# Substitutions in a nanobody modelled against lipoprotein Spr

The target was lipoprotein Spr from Bacteroidales, possibly a single domain of the protein: MFGLVYRIYRKAYRTQVSRSSEQLKAQSRKVSKSNLQEGDLVFFSNHRSSKRVGHVGIYLKDRKFIHASTGRGVIISSLDEPYYRKHWICGGRVR

The starting binder was this nanobody: QVQLQESGGGLVQPGGSLRLSCAASGRIPDDADMSWFRQAPGKEREFVAVALRIRDLEFYADSVQGRFTVSRDDAKNTVYLQMNSLKPEDTAVYYCAIQRWVGRSRRKWYWGQGTQVTVSA

Residues are numbered sequentially along each chain, not by an antibody scheme. The target site combined a helical segment, from G3 to Y13, with strands bearing L60, I66, V74, I75 and I76. Charged target residues, including E38, K61, K64, R72, D80 and E81, lay around these greasy side chains. The nanobody used CDR2, CDR3 and part of its framework to meet this surface.

Every structure and binding outcome here came from computation, not experiment. Each mutant was built on and compared with the baseline, the best design up to that point.

## F to W at position 59 and W to F at position 101

Exchanging these aromatics left predicted affinity essentially unchanged, and the baseline stood. In CDR2, F59 had touched target L4, I8, I66 and V74; W59 kept L4 and V74 but traded the isoleucines for G3 and R7. In CDR3, F101 retained the contacts of W101 with target K64, I76, S77 and S78, losing E81. Both sites seemed to accept either ring.

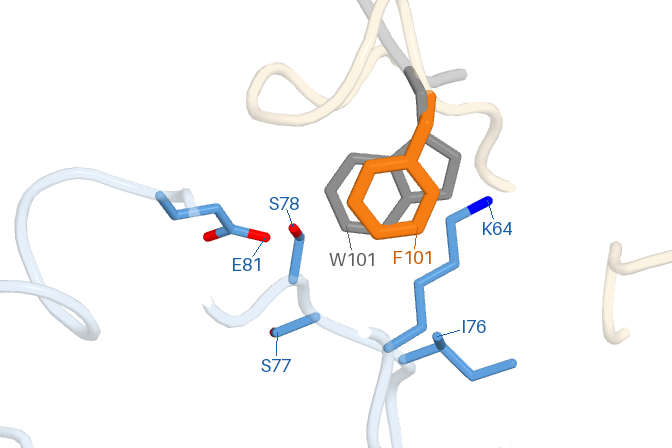
W to F at position 101 beside target K64, I76, S77, S78 and E81, with the old side chain gray, the new one orange and target residues blue. Each close-up shows one of several predicted models, with close polar atoms joined by dashes; some don't hold up in repeat predictions, and the text doesn't count them.

## F to S at position 59 and R to E at position 104

The mutant with S59 and E104 was far less likely to bind, by the model, and was discarded. No reliable pose emerged. Serine removed a ring from the hydrophobic patch around target L4 and V74. In CDR3, R104 had formed a salt bridge with target D80, which glutamate would be expected to repel, despite the nearby target R63. Either change could have been responsible.

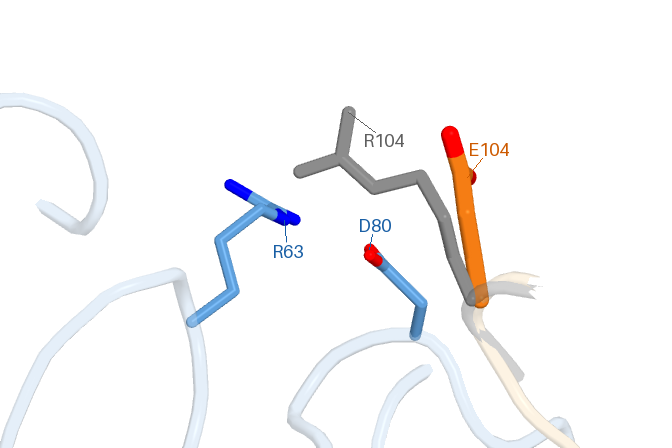
R to E at position 104, with target R63 and D80.

## D to Y at position 31 and F to W at position 59

With Y31 and W59, predicted binding was about as strong as before, so neither was kept. In CDR1, D31 had lacked a steady partner, whereas tyrosine lay against target L60, K61 and I76. W59 again reached target R7 while leaving I8 and I66. The added CDR1 packing brought no net benefit in this pairing.

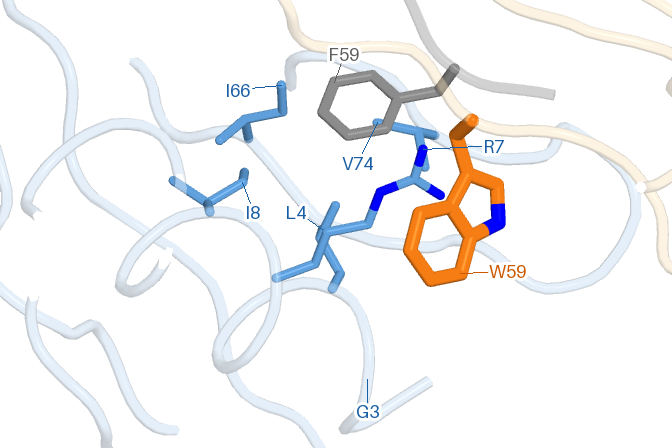
F to W at position 59, among target G3, L4, R7, I8, I66 and V74.

## L to F at position 52 and W to F at position 101

Predicted affinity increased with these phenylalanines, and the mutant became the baseline. In CDR2, L52 had touched only target I66; the larger F52 also covered V74, I75 and I76. F101 stayed against target K64, I76 and S77. Fuller coverage of the hydrophobic strands was a plausible explanation, although neither substitution was tested alone.

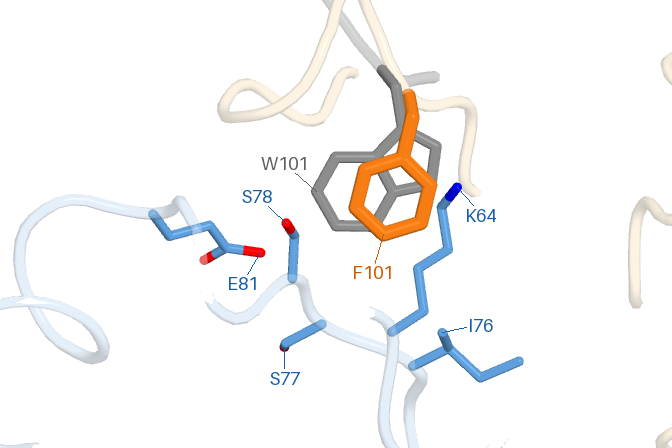
W to F at position 101, near target K64, I76, S77, S78 and E81.

## I to Y at position 54, L to D at position 57 and S to H at position 105

Together, Y54, D57 and H105 were predicted to destabilize the complex severely, and were dropped. The model could not place this mutant with confidence. In CDR2, I54 had grazed target E38 and L60, and L57 had brushed target I8, K11 and A12. In CDR3, S105 had rested on target D80. Crowding by the new rings, or a charge beside the greasy helix face, may have mattered.

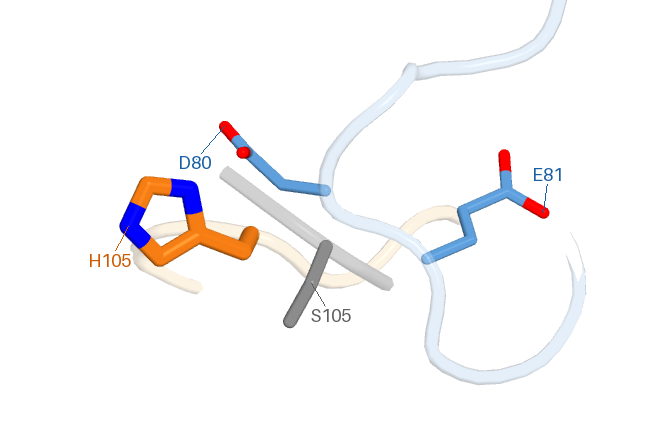
S to H at position 105, laid onto the earlier design's pose beside target D80 and E81.

## F to N at position 101 and S to Y at position 105

Predicted binding was much weaker with N101 and Y105, and the baseline was retained. The pose was uncertain. A small, polar asparagine probably could not replace the ring that had covered target I76 and K64, while tyrosine may have been too bulky beside target D80.

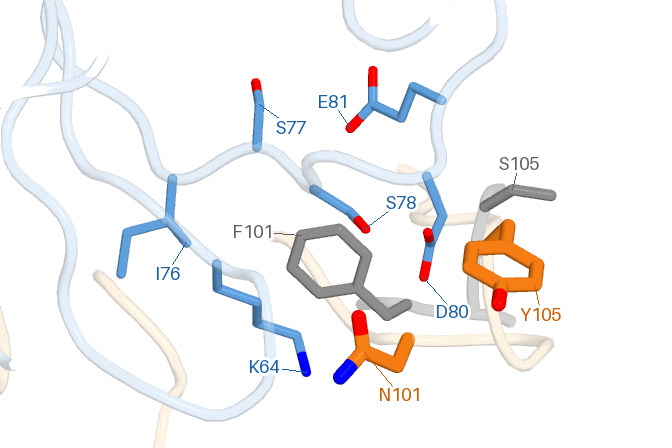
S to Y at position 105 and F to N at position 101, laid onto the earlier design's pose with target K64, I76, S77, S78, D80 and E81.

## Q to M at position 99 and W to E at position 109

Introducing M99 and E109 into CDR3 sharply decreased predicted affinity, so both were set aside. No dependable complex was obtained. Q99 had hydrogen-bonded to the backbone of target I76, a role that methionine's side chain is poorly suited to fill. W109 had lain against target R72 and I75; glutamate might complement the arginine but offered little surface for packing.

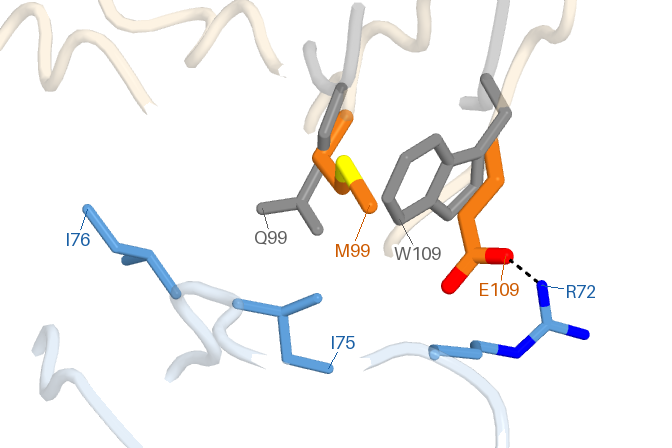
W to E at position 109 and Q to M at position 99, with target R72, I75 and I76.

## D to Y at position 31 and R to W at position 55

The mutant with Y31 and W55 was more likely to bind, by the model, and replaced the baseline. In CDR2, R55 had contacted target A12 and Y13 and formed a salt bridge with target E38. Tryptophan gave up that bridge but extended the packing to target I8 and L60, apparently suiting the nonpolar surface between helix and strand. Hydrogen bonds involving backbone atoms now linked binder W55 and D56 to target K11, and binder E58 to target R7. Y31, which touched target K61 and I76, may also have contributed.

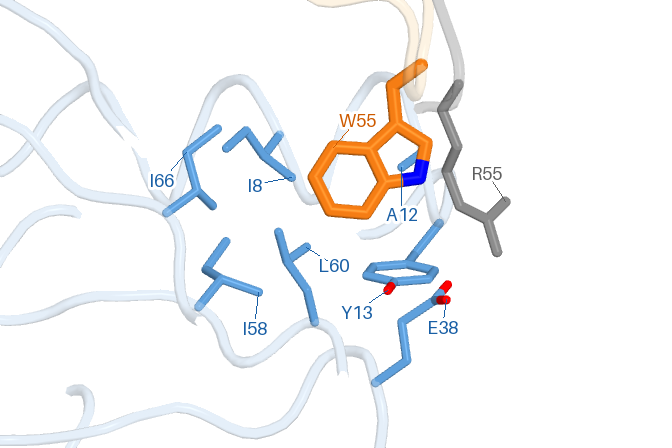
R to W at position 55, amid target I8, A12, Y13, E38, I58, L60 and I66.

## V to T at position 50 and F to L at position 59

T50 and L59 made predicted binding far weaker and were not carried forward. In CDR2, V50 had only skimmed target V74, and the more polar threonine made no steady contact. L59 touched the same target residues as F59, namely L4, R7 and V74, while binder W109 lost target R72. These modest differences did not readily explain so large a decline.

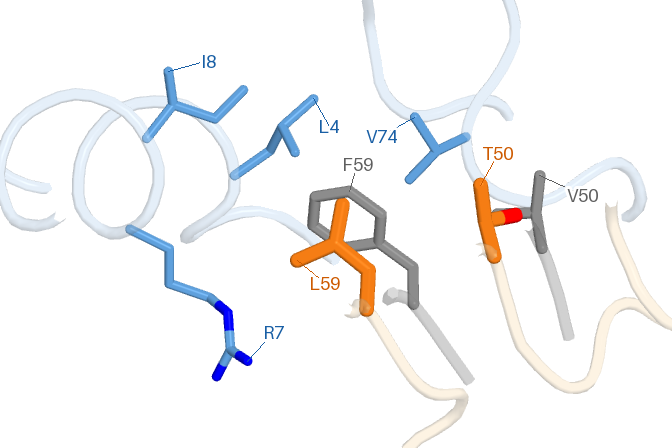
F to L at position 59 and V to T at position 50, with target L4, R7, I8 and V74.

## F to L at position 52, F to W at position 59 and R to K at position 100

Combining L52, W59 and K100 had little effect on predicted affinity, and the baseline remained. Of the strand residues under F52, leucine kept only target V74, while W59 added target G3. Neither arginine nor lysine at CDR3 position 100 engaged the target steadily. Binder F47 gained a backbone hydrogen bond to target G71, but binder R104 lost one to target S78, so gains and losses may have cancelled.

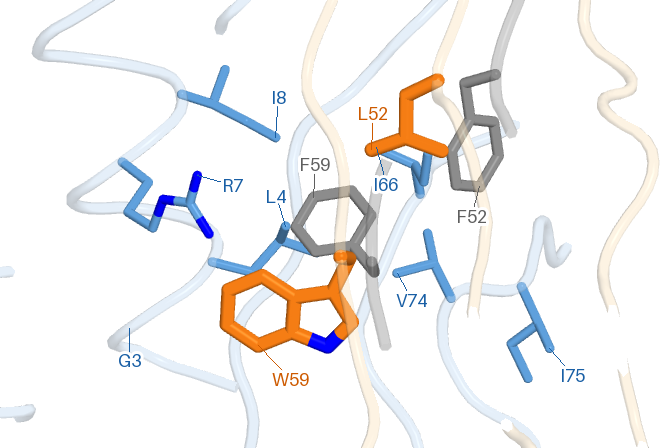
F to W at position 59 and F to L at position 52, with target G3, L4, R7, I8, I66, V74 and I75.

## F to W at position 52, R to N at position 104 and W to D at position 109

The set of W52, N104 and D109 was predicted to destabilize the complex greatly and was abandoned. The binder had no convincing placement. Tryptophan may have overfilled the space by target I66 and V74. Asparagine could not preserve the salt bridge to target D80, and aspartate removed the ring against target R72 and I75. Their separate effects were unknown.

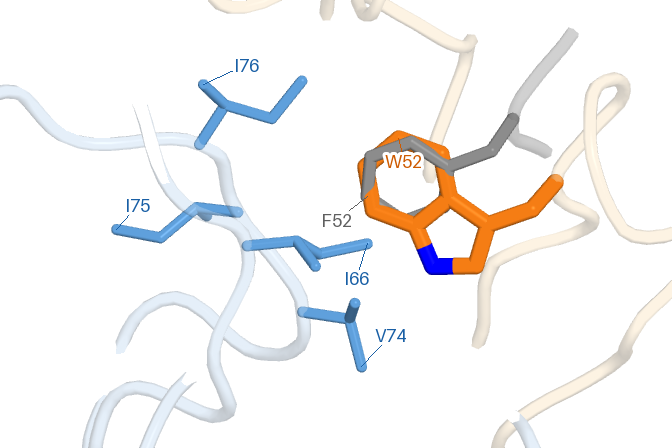
F to W at position 52, near target I66, V74, I75 and I76.

## I to V at position 54 and F to W at position 59

By the model, the mutant with V54 and W59 was about as likely to bind as the baseline, which stayed. Valine still touched target L60, and tryptophan met target L4, R7 and V74 just as phenylalanine had. Both substitutions conserved chemistry and partners, consistent with the even result.

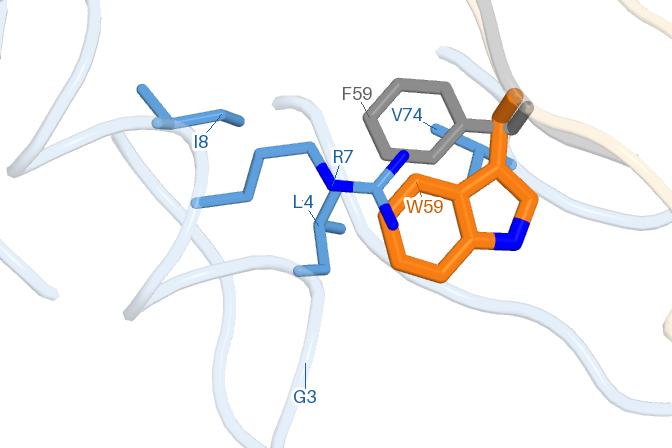
F to W at position 59, beside target G3, L4, R7, I8 and V74.

## F to L at position 52 and R to S at position 107

Predicted binding was stronger with L52 and S107, and both entered the baseline. The restored leucine touched target I66 and V74 but not I75 or I76. In CDR3, R107 had hydrogen-bonded to target I76 and S77 and paired with target E81; serine made no steady contact. These losses did not explain the improvement. A slight resettling may have helped, since binder D56 gained a salt bridge with target K11 and binder W55 reached target I66.

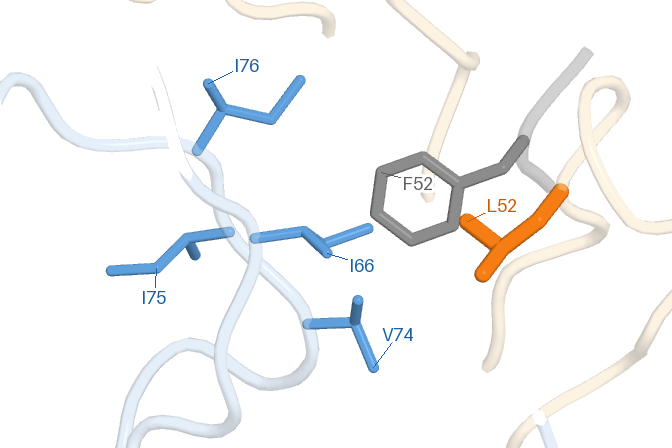
F to L at position 52, with target I66, V74, I75 and I76.

## Y to R at position 31 and L to K at position 57

Predicted affinity decreased steeply with R31 and K57, and the mutant was rejected. Y31 had rested on target I76, and L57 on target R7, I8 and K11; neither replacement found a steady partner. Binder D56 and E58 also lost their bonds to the helix. Placing positive charges near the target's own lysines and arginines was probably unfavorable.

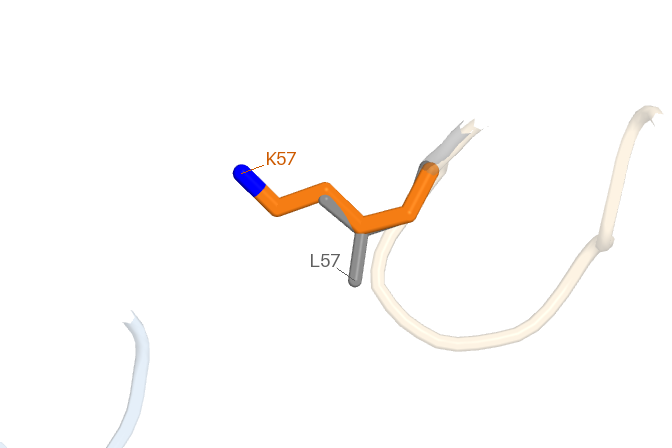
L to K at position 57, with the old binder laid onto the new pose and no target residue close enough to be drawn.

## I to V at position 54, F to W at position 59 and R to K at position 100

V54, W59 and K100 together were predicted to stabilize the complex and were adopted. Where I54 had just brushed target L60, valine packed against both L60 and E38. W59 added target G3, and K100, like R100, had no steady partner. Binder D30 gained a salt bridge with target K61, and binder F47 a backbone hydrogen bond to target G71. Each substitution had appeared in a neutral mutant, suggesting that the benefit depended on the combination or its background.

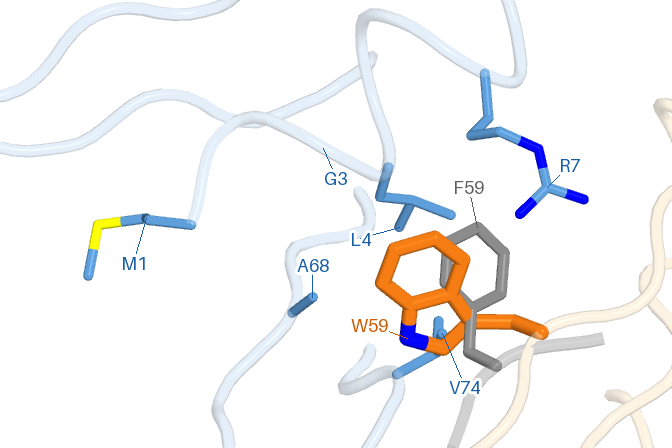
F to W at position 59, among target M1, G3, L4, R7, A68 and V74.

## L to W at position 57 and F to W at position 101

With W57 and W101, the nanobody was much less likely to bind, by the model, and the baseline held. W57 kept target I8 and K11 but exchanged R7 for L4, while W101 added target E81. The bonds from binder D30 to target K61 and binder F47 to target G71 disappeared. Since W101 had been tolerated earlier, excess bulk at position 57 was a plausible but unproven cause.

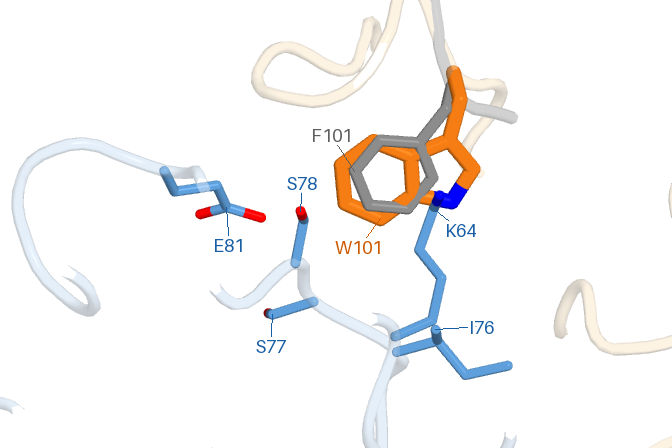
F to W at position 101, with target K64, I76, S77, S78 and E81.

## The resulting design and the target's preferences

The best design overall was the baseline formed by adding V54, W59 and K100: QVQLQESGGGLVQPGGSLRLSCAASGRIPDYADMSWFRQAPGKEREFVAVALRVWDLEWYADSVQGRFTVSRDDAKNTVYLQMNSLKPEDTAVYYCAIQKFVGRSRSKWYWGQGTQVTVSA

It also differed from the start at Y31, W55, F101 and S107. Its predicted binding was far stronger, and its interface was modelled with confidence.

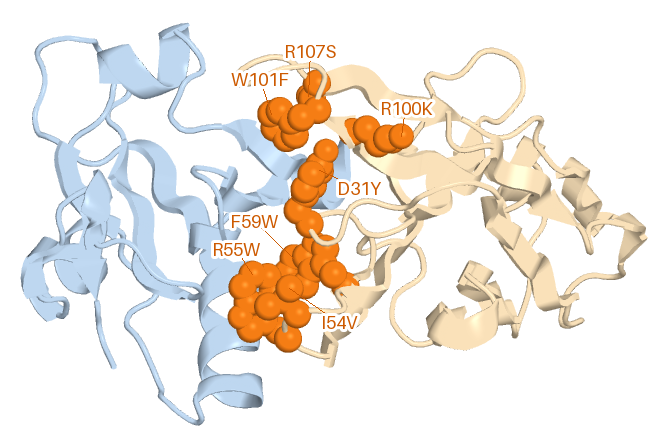
The whole final complex, with the target pale blue, the binder pale orange and side chains that differ from the start shown as orange spheres.

The predictions favored a largely hydrophobic CDR2 spanning the target's helix and strands. This meant tryptophan at binder position 55, leucine at 57, phenylalanine or tryptophan at 59, leucine or phenylalanine at 52, and branched aliphatic residues at 50 and 54. Rings at binder positions 31 and 101 covered target I76 and K64, while framework F37 and F47 met target R72.

Polar contacts completed the favored interface: binder Q99 with the backbone of target I76, and salt bridges from binder D30, D56 and R104 to target K61, K11 and D80, respectively. The bridges from binder R55 and R107 were dispensable.

The predictions disfavored mutants with charge or extra bulk at binder position 57, a nonaromatic residue at 59 or 101, a ring at 105, an acid at 109, or no arginine at 104. Because substitutions always came in groups, these warnings applied more firmly to the combinations than to any single residue.